Scientist: The site on this Fe2OG dioxygenase domain-containing protein from Solanoideae mixes aromatic rings, charged side chains and a strand's backbone. How does a minibinder cover the greasy parts while satisfying the polar ones?

Target: MCSLKIYEKLQFWPQNPECFREVFEECINNLNLLSVSLLKAMATSLNVDENCFLDQCGERRTMVARFNFYPLCPRPDVVLGVKPHADGSAITILLQDKEVEGFQVLKDDQWFRVPAVPYGFLVIVGDQVEIMSNGIFKSPVHRVVMNAERERNTLAAFISPDTDVGIGPVEKLINEERPRVYKDVKNYVEHFFQYYQQGRRPIEAAMI

Starting binder: MSRYYLADLIDGQSVSLDIYIYKDEDGNEVLLAQIFFDNDDDDEPDPRWFLIEKDENGKLVFTEIDEDEVPF

Predicted structure:
Amino acid sequence: MCSLKIYEKLQFWPQNPECFREVFEECINNLNLLSVSLLKAMATSLNVDENCFLDQCGERRTMVARFNFYPLCPRPDVVLGVKPHADGSAITILLQDKEVEGFQVLKDDQWFRVPAVPYGFLVIVGDQVEIMSNGIFKSPVHRVVMNAERERNTLAAFISPDTDVGIGPVEKLINEERPRVYKDVKNYVEHFFQYYQQGRRPIEAAMI
Amino acid sequence: MSRYYLADLIDGQSVSLDIYIYKDEDGNEVLLAQIFFDNDDDDEPDPRWFLIEKDENGKLVFTEIDEDEVPF
Repeated sequence: MCSLKIYEKLQFWPQNPECFREVFEECINNLNLLSVSLLKAMATSLNVDENCFLDQCGERRTMVARFNFYPLCPRPDVVLGVKPHADGSAITILLQDKEVEGFQVLKDDQWFRVPAVPYGFLVIVGDQVEIMSNGIFKSPVHRVVMNAERERNTLAAFISPDTDVGIGPVEKLINEERPRVYKDVKNYVEHFFQYYQQGRRPIEAAMI
Repeated sequence: MSRYYLADLIDGQSVSLDIYIYKDEDGNEVLLAQIFFDNDDDDEPDPRWFLIEKDENGKLVFTEIDEDEVPF
């Protein structure tokens, strides 16, 4: 669905500015279509209606496309590109640098590197899908490390529900063996920002 | 009138760009960038906003604008 040719073109952005608008618009359209397919597949994988997550996101769900430019760093042992965090999105689609890795995921108190895969991309579960899935999908804490010899450039698409619409655990995913773990929430990022200031994950404010 | 090429804005630091496409009142599509500098800063300053245009050679130029000039 997402064009690998678009990803290749965007990696040459500083050197090929004449095509930027057309390439960017094509990329955004493809990422939007991919996001719909992903949210449907995720719902179907849990044996619920394929539109459960999309319906909660609403027709005015947002996508923010963020280009990240990380220069080479002489001290990658002491400087992070991005501090540990989880995403406040529903899902995040990350087009990594073609050659240079830097994305790492925290699991069981250990950091795992995620290798750069040419023409591949990562799908990262955001806090809001963790909430909607009643904790079945987990939003991972992740970070970005710097590289001492190479710059690294990425494109992230953050897909978030309409802020005017509430989200919450899909009813069919709540039962005696998996009781409700999360509250219904609205305008998630703005409402729970104070947890970030305390060095805690914002999703904790959404727990029952 | 501060105009930059992207390489000049990056200048050896980490940079994140959020790109927006906006239609002005004449129906022209306008590209805007919200740029965040130094992604590790806990006291992150307000992001800076830029209009994206092409110069006479077709190269992208970023012209800084005030937040109140952002149309949305």

Colleague: Every structure and outcome here is computed, not measured. In the starting model, the binder's first strand pairs with the target's at Phe67 and Phe69, while hydrophobic side chains cover target Trp13, Phe20 and Phe24.

Scientist: Take L17K with V30E. Binder Leu17 lies against target Trp13 and Phe69 and makes a backbone hydrogen bond with Phe67. Binder Val30 has no steady contact.

Colleague: This variant is a poorer predicted binder than the start, with no reliable pose. Burying lysine's charge among aromatic rings is probably costly, though Glu30 may contribute.

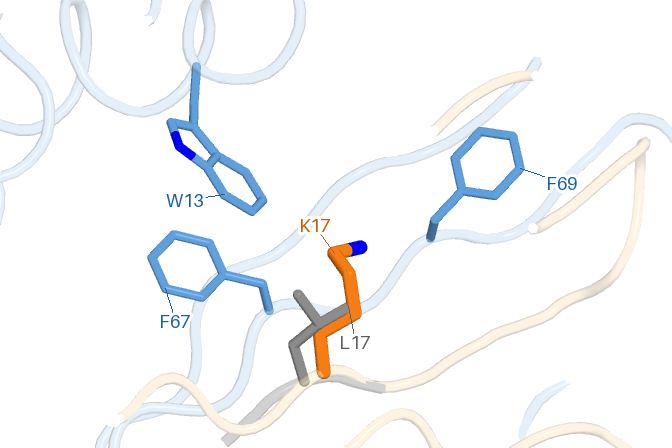
L17K beside target Trp13, Phe67 and Phe69, with the old side chain gray, the new orange and target residues blue. In every panel, a dashed line is a polar contact in that particular model; the text follows the consensus of the predictions, so the two can differ.

Scientist: What about S16E, D18N and I21N? Binder Ser16 touches target Arg66 and hydrogen-bonds to Asn68. Binder Asp18 meets target Val64 and forms a salt bridge with Arg66, and binder Ile21 contacts target Phe24 and Glu25.

Colleague: They are predicted to be very damaging, and the model cannot place the binder confidently. Removing a salt-bridging charge, enlarging the serine and making a hydrophobic contact polar could each hurt.

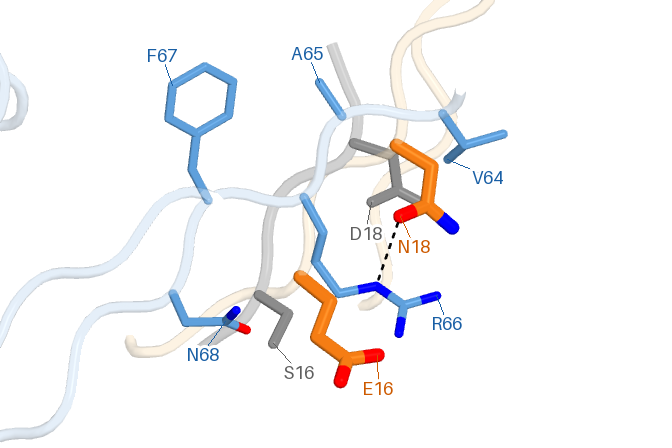
D18N and S16E near target Val64, Arg66 and Asn68.

Scientist: And L17Q with D42E? That replaces the leucine beside target Trp13 and Phe69, and an aspartate grazing target Lys83 and Tyr196.

Colleague: The variant is less likely to bind, by the model, and its placement is uncertain. Glutamine is neutral, so together with the lysine result this suggests that binder position 17 needs a nonpolar side chain, although neither replacement comes alone.

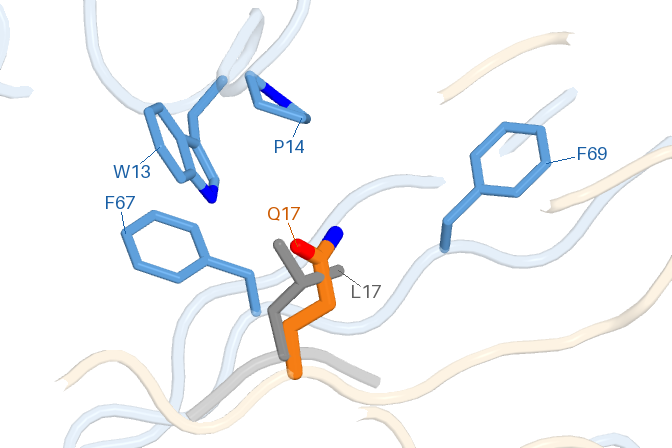
L17Q among target Trp13, Phe67 and Phe69.

Scientist: Consider I10P, S16F and E29I. Binder Ile10 touches target Phe69, and binder Ser16 bonds to target Asn68. Binder Glu29 pairs with target Arg21, close to the like charge of target Glu25.

Colleague: The combination is predicted to impair binding, and no dependable pose emerges. Proline may disturb the binder's helix, phenylalanine lacks serine's hydroxyl, and isoleucine cannot form a salt bridge.

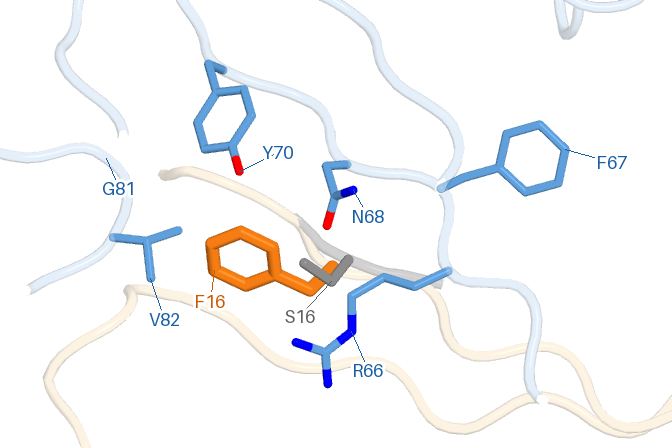
S16F near target Arg66, Asn68 and Tyr70.

Scientist: How do S16E, E29H and G58R fare? The serine and glutamate have those same partners, and binder Gly58 brushes target Pro17.

Colleague: Expect a much weaker binder, again without a trustworthy pose. Both variants carrying Glu16 fall sharply, so perhaps a long acid fits badly there, even beside target Arg66. The accompanying replacements leave that unproven.

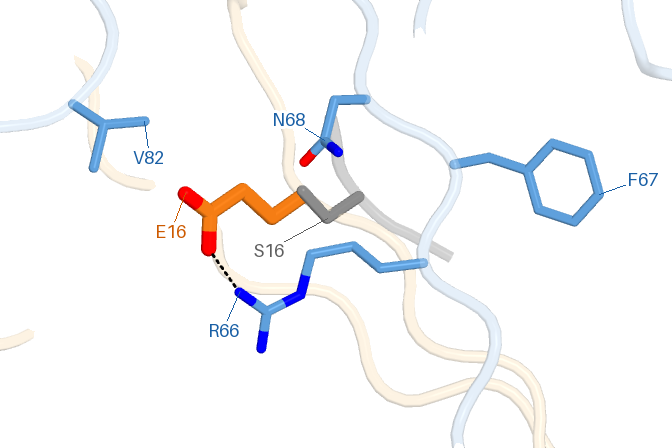
S16E beside target Arg66 and Asn68.

Scientist: Next come A7E, Q13R and K54D. Binder Ala7 has no steady partner, binder Gln13 skims target Phe69 and Pro71, and binder Lys54 hydrogen-bonds to the backbone of target Glu18.

Colleague: This is a better predicted binder and becomes the current lead. Binder Arg13 keeps those light contacts, while binder Glu7 and Asp54 just reach target Pro14 and Arg21, respectively. An acid may suit that arginine's neighborhood better than lysine does. Yet the binder's Glu29 salt bridge and its contacts with target Glu25 and Pro17 drop away, so the explanation is incomplete.

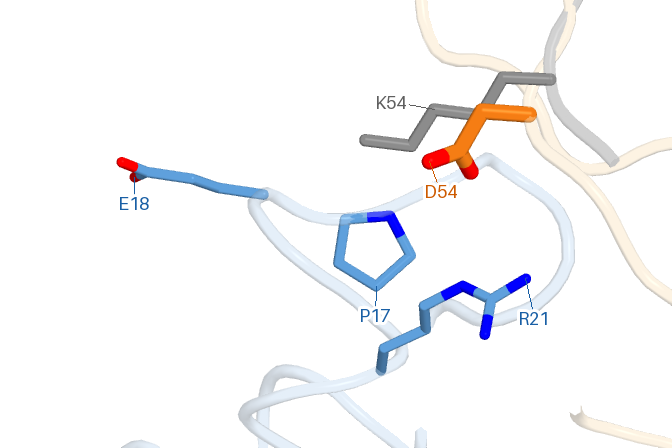
K54D near target Pro17, Glu18 and Arg21.

Scientist: On that lead, what of E7M, S14Y and L60Y? Binder Glu7 grazes target Pro14, binder Ser14 lightly touches target Phe69, Tyr70, Pro71 and Met146, and binder Leu60 rests against target Trp13 and Phe20.

Colleague: They are predicted to be tolerated, with little change, so the lead stays. The pose shifts: binder Met7 meets target Pro14 and Pro17, binder Tyr14 meets target Phe69, and binder Tyr60 meets target Phe20, Arg21 and Phe24. Binder Leu6 and Ile10 leave target Phe69, and binder Ser16 leaves target Arg66, so gains and losses may cancel.

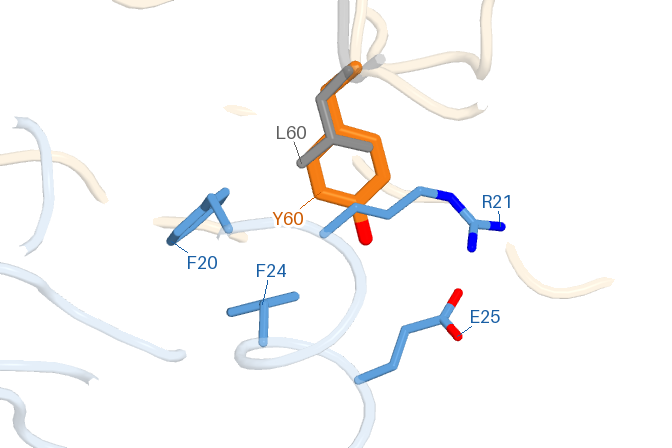
L60Y near target Phe20, Arg21 and Phe24, with the old binder laid onto the new pose.

Scientist: Suppose we take L6W, S16V and L31F. Binder Leu6 contacts target Trp13, Pro14 and Phe69, binder Ser16 bonds to target Asn68, and binder Leu31 contacts target Phe20 and Arg21.

Colleague: That variant is far less likely to bind, by the model, which settles on no pose. Large rings may crowd spaces that leucine already fills, and valine gives up the hydroxyl.

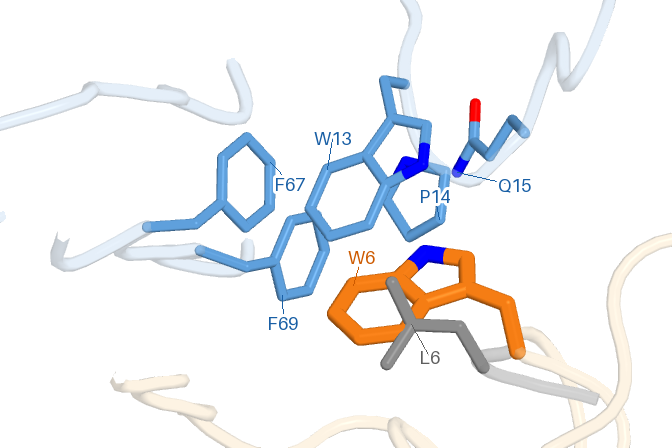
L6W beside target Trp13, Pro14 and Phe69.

Scientist: What happens with K59N and F62V? Binder Lys59 has no lasting contact, and binder Phe62 leans on target Trp13.

Colleague: A weaker binder is expected. Neither new residue touches the target steadily. Binder Leu6 loses target Phe69, although contacts with target Glu25 and Pro17 return. Valine may be too small to support the surrounding side chains.

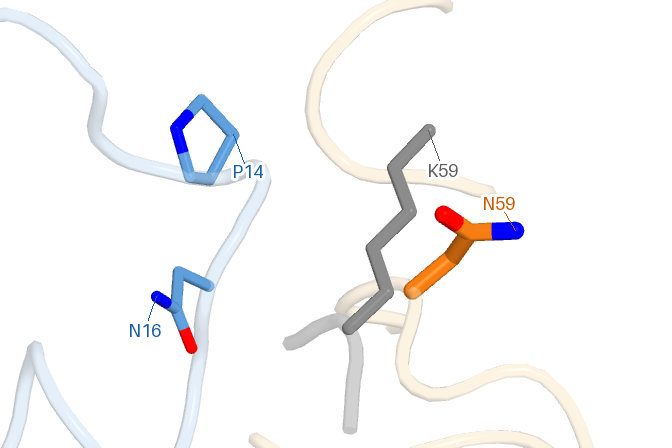
K59N near target Pro14 and Asn16.

Scientist: Now S14N, L17I and K59R. Binder Ser14 only skims the target around Tyr70, binder Leu17 sits against target Trp13 and Phe69, and binder Lys59 has no regular partner.

Colleague: These are predicted to improve binding, giving a new current lead. Binder Asn14 contacts target Tyr70 and hydrogen-bonds to the backbone of Gly81. Binder Ile17 keeps target Phe69 and the backbone bond to Phe67, though not Trp13, and binder Arg59 brushes target Pro17. The added hydrogen bond plausibly helps, and isoleucine is both nonpolar and well suited to strands.

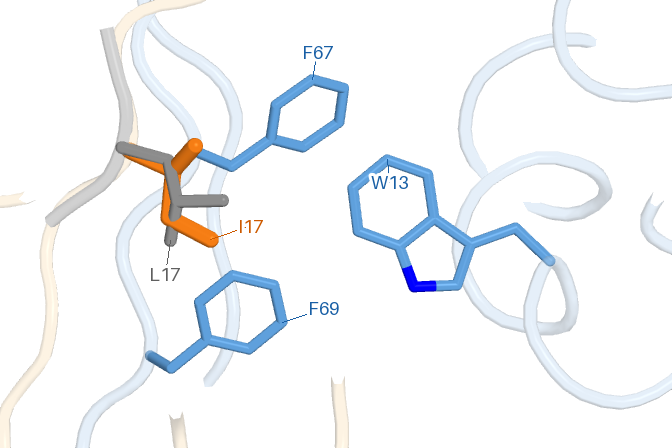
L17I among target Trp13, Phe67 and Phe69.

Scientist: And I10M with R13F? Binder Ile10 contacts target Phe69, while binder Arg13 grazes it and target Pro71.

Colleague: The pair is predicted to be damaging. Binder Met10 adds target Pro14, binder Phe13 only skims target Pro71, and binder Ile17 regains target Trp13. Binder Asn14 trades target Tyr70 for Met146. The contacts offer no clear cause, though the new ring finds little to cover.

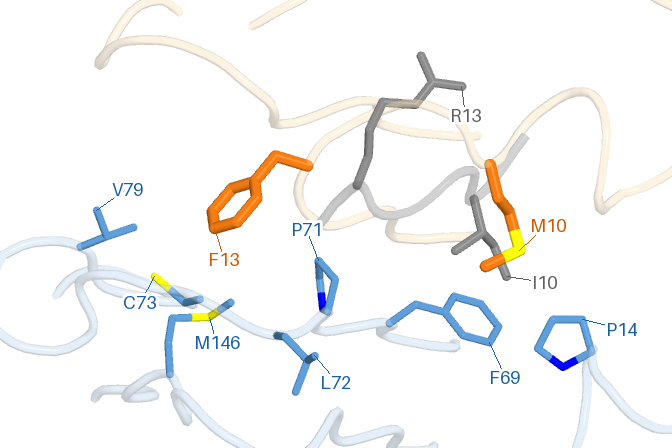
R13F and I10M near target Pro14, Phe69 and Pro71.

Scientist: Then D54E and F62L? In the current lead, binder Asp54 forms a salt bridge with target Arg21, and binder Phe62 touches target Trp13.

Colleague: This variant is expected to be a stronger binder and takes over as the lead. Binder Glu54 only grazes target Phe20 and Arg21, binder Leu62 has no steady contact, and binder Asn14 moves from target Tyr70 to Pro71. That leaves the gain unexplained. Leucine gives up target Trp13 just as valine does, so that loss alone cannot account for the valine result.

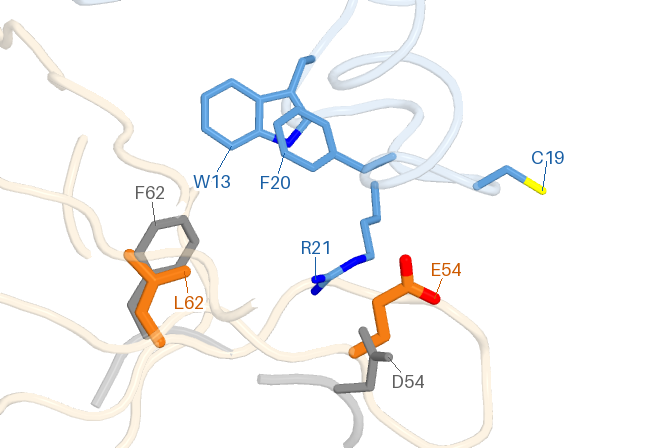
D54E and F62L near target Trp13, Phe20 and Arg21.

Scientist: Take S16T, E29S and L60P. Binder Ser16 meets target Arg66 and Asn68, binder Glu29 holds target Arg21 by a salt bridge and a backbone hydrogen bond, and binder Leu60 covers target Trp13, Pro17 and Phe20.

Colleague: The result is a poorer predicted binder. Binder Thr16 preserves serine's contacts, and binder Pro60 preserves leucine's while adding target Asn16. Binder Ser29 keeps the backbone bond and hydrogen-bonds to target Glu25, but loses the salt bridge. That loss, or proline straining a strand, may be responsible.

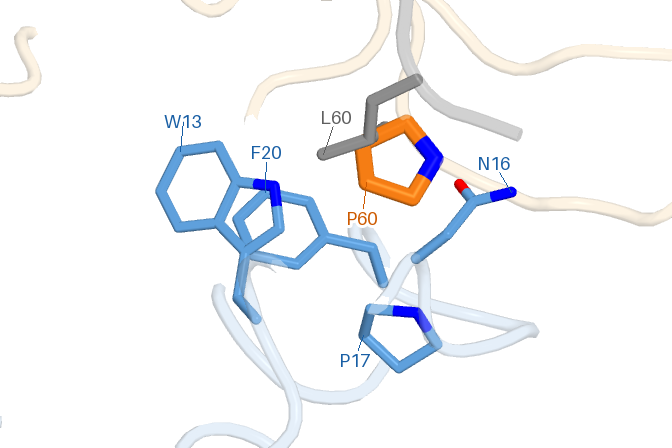
L60P beside target Trp13, Asn16, Pro17 and Phe20.

Scientist: What if S16T and E29S come with E54D instead? Binder Glu54 lightly touches target Phe20 and Arg21.

Colleague: These too are predicted to impair binding. Binder Thr16 keeps its partners, binder Ser29 retains only the backbone bond, and binder Asp54 just reaches target Arg21. Binder Asn14 also loses its bond to target Gly81. Either missing bond could matter, although an earlier lead advances without that salt bridge.

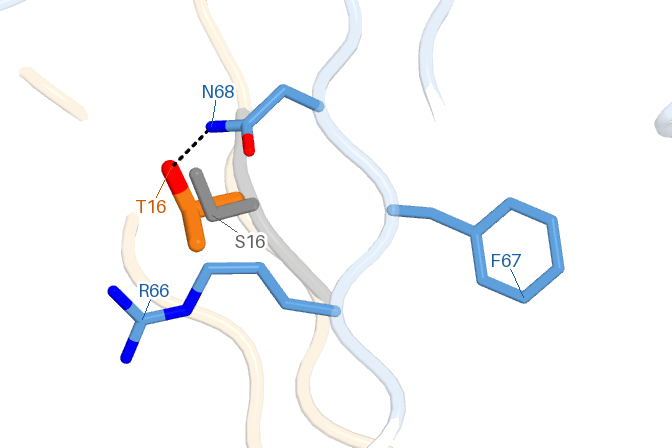
S16T beside target Arg66, Phe67 and Asn68.

Scientist: And M1G, E54D and L60P? Binder Met1 has no steady contact, binder Glu54 grazes target Phe20 and Arg21, and binder Leu60 covers target Trp13, Pro17 and Phe20.

Colleague: A much weaker binder is expected. Binder Gly1 and Asp54 make no lasting contact, while binder Pro60 keeps leucine's partners. Binder Leu6 and Val15 gain contact with target Phe69, but the bond to target Gly81 disappears again. Proline lacks the backbone NH used in strand pairing, so it may weaken the fold even with its contacts intact.

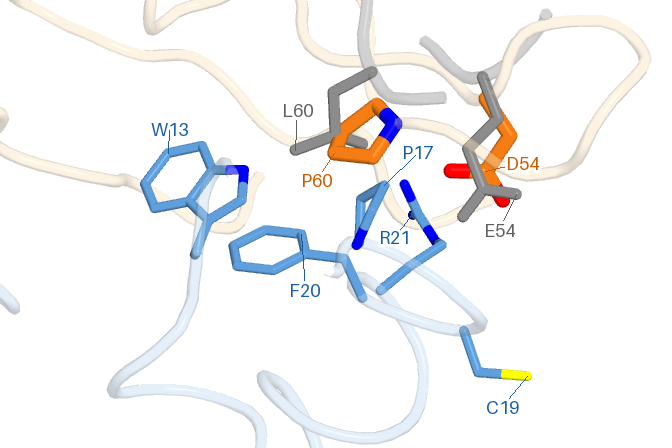
L60P and E54D near target Trp13, Pro17, Phe20 and Arg21.

Scientist: Which design comes out best?

Colleague: The current lead, carrying A7E, Q13R, S14N, L17I, K54E, K59R and F62L. It is a far better predicted binder than the start, with a confidently modelled interface.

Final binder: MSRYYLEDLIDGRNVSIDIYIYKDEDGNEVLLAQIFFDNDDDDEPDPRWFLIEEDENGRLVLTEIDEDEVPF

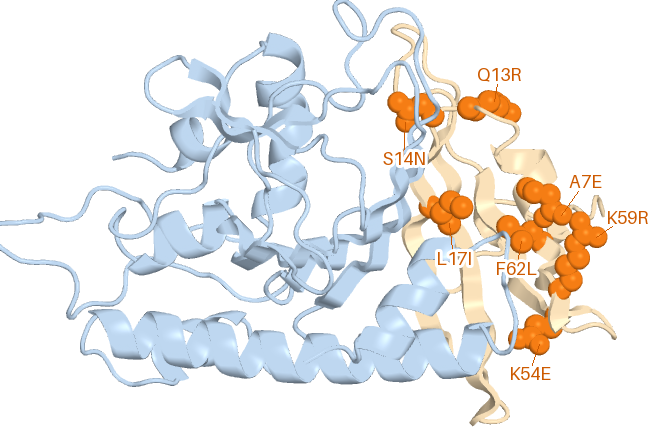
The final complex, with the target pale blue, the binder pale orange and side chains differing from the start as orange spheres.

Scientist: So what does this target want?

Colleague: The predictions favor a paired strand, with binder Val15, Ile17 and Ile19 bonding to the backbones of target Phe69, Phe67 and Ala65. They favor aliphatic side chains at binder positions 6, 10, 17, 19, 21 and 60, covering target Trp13, Phe20, Phe24 and Phe69. Around that core, they favor binder Asn14 reaching target Gly81, a small hydroxyl at binder position 16 for target Asn68, an acid at binder 18 for target Arg66, and acids at binder 29 and 54 near target Arg21. Since replacements come in groups, each preference is an inference. On these predictions, avoid polar residues at binder position 17, bulk or charge at 16, larger rings at 6 and 31 together, and proline in the binder's helix or strands.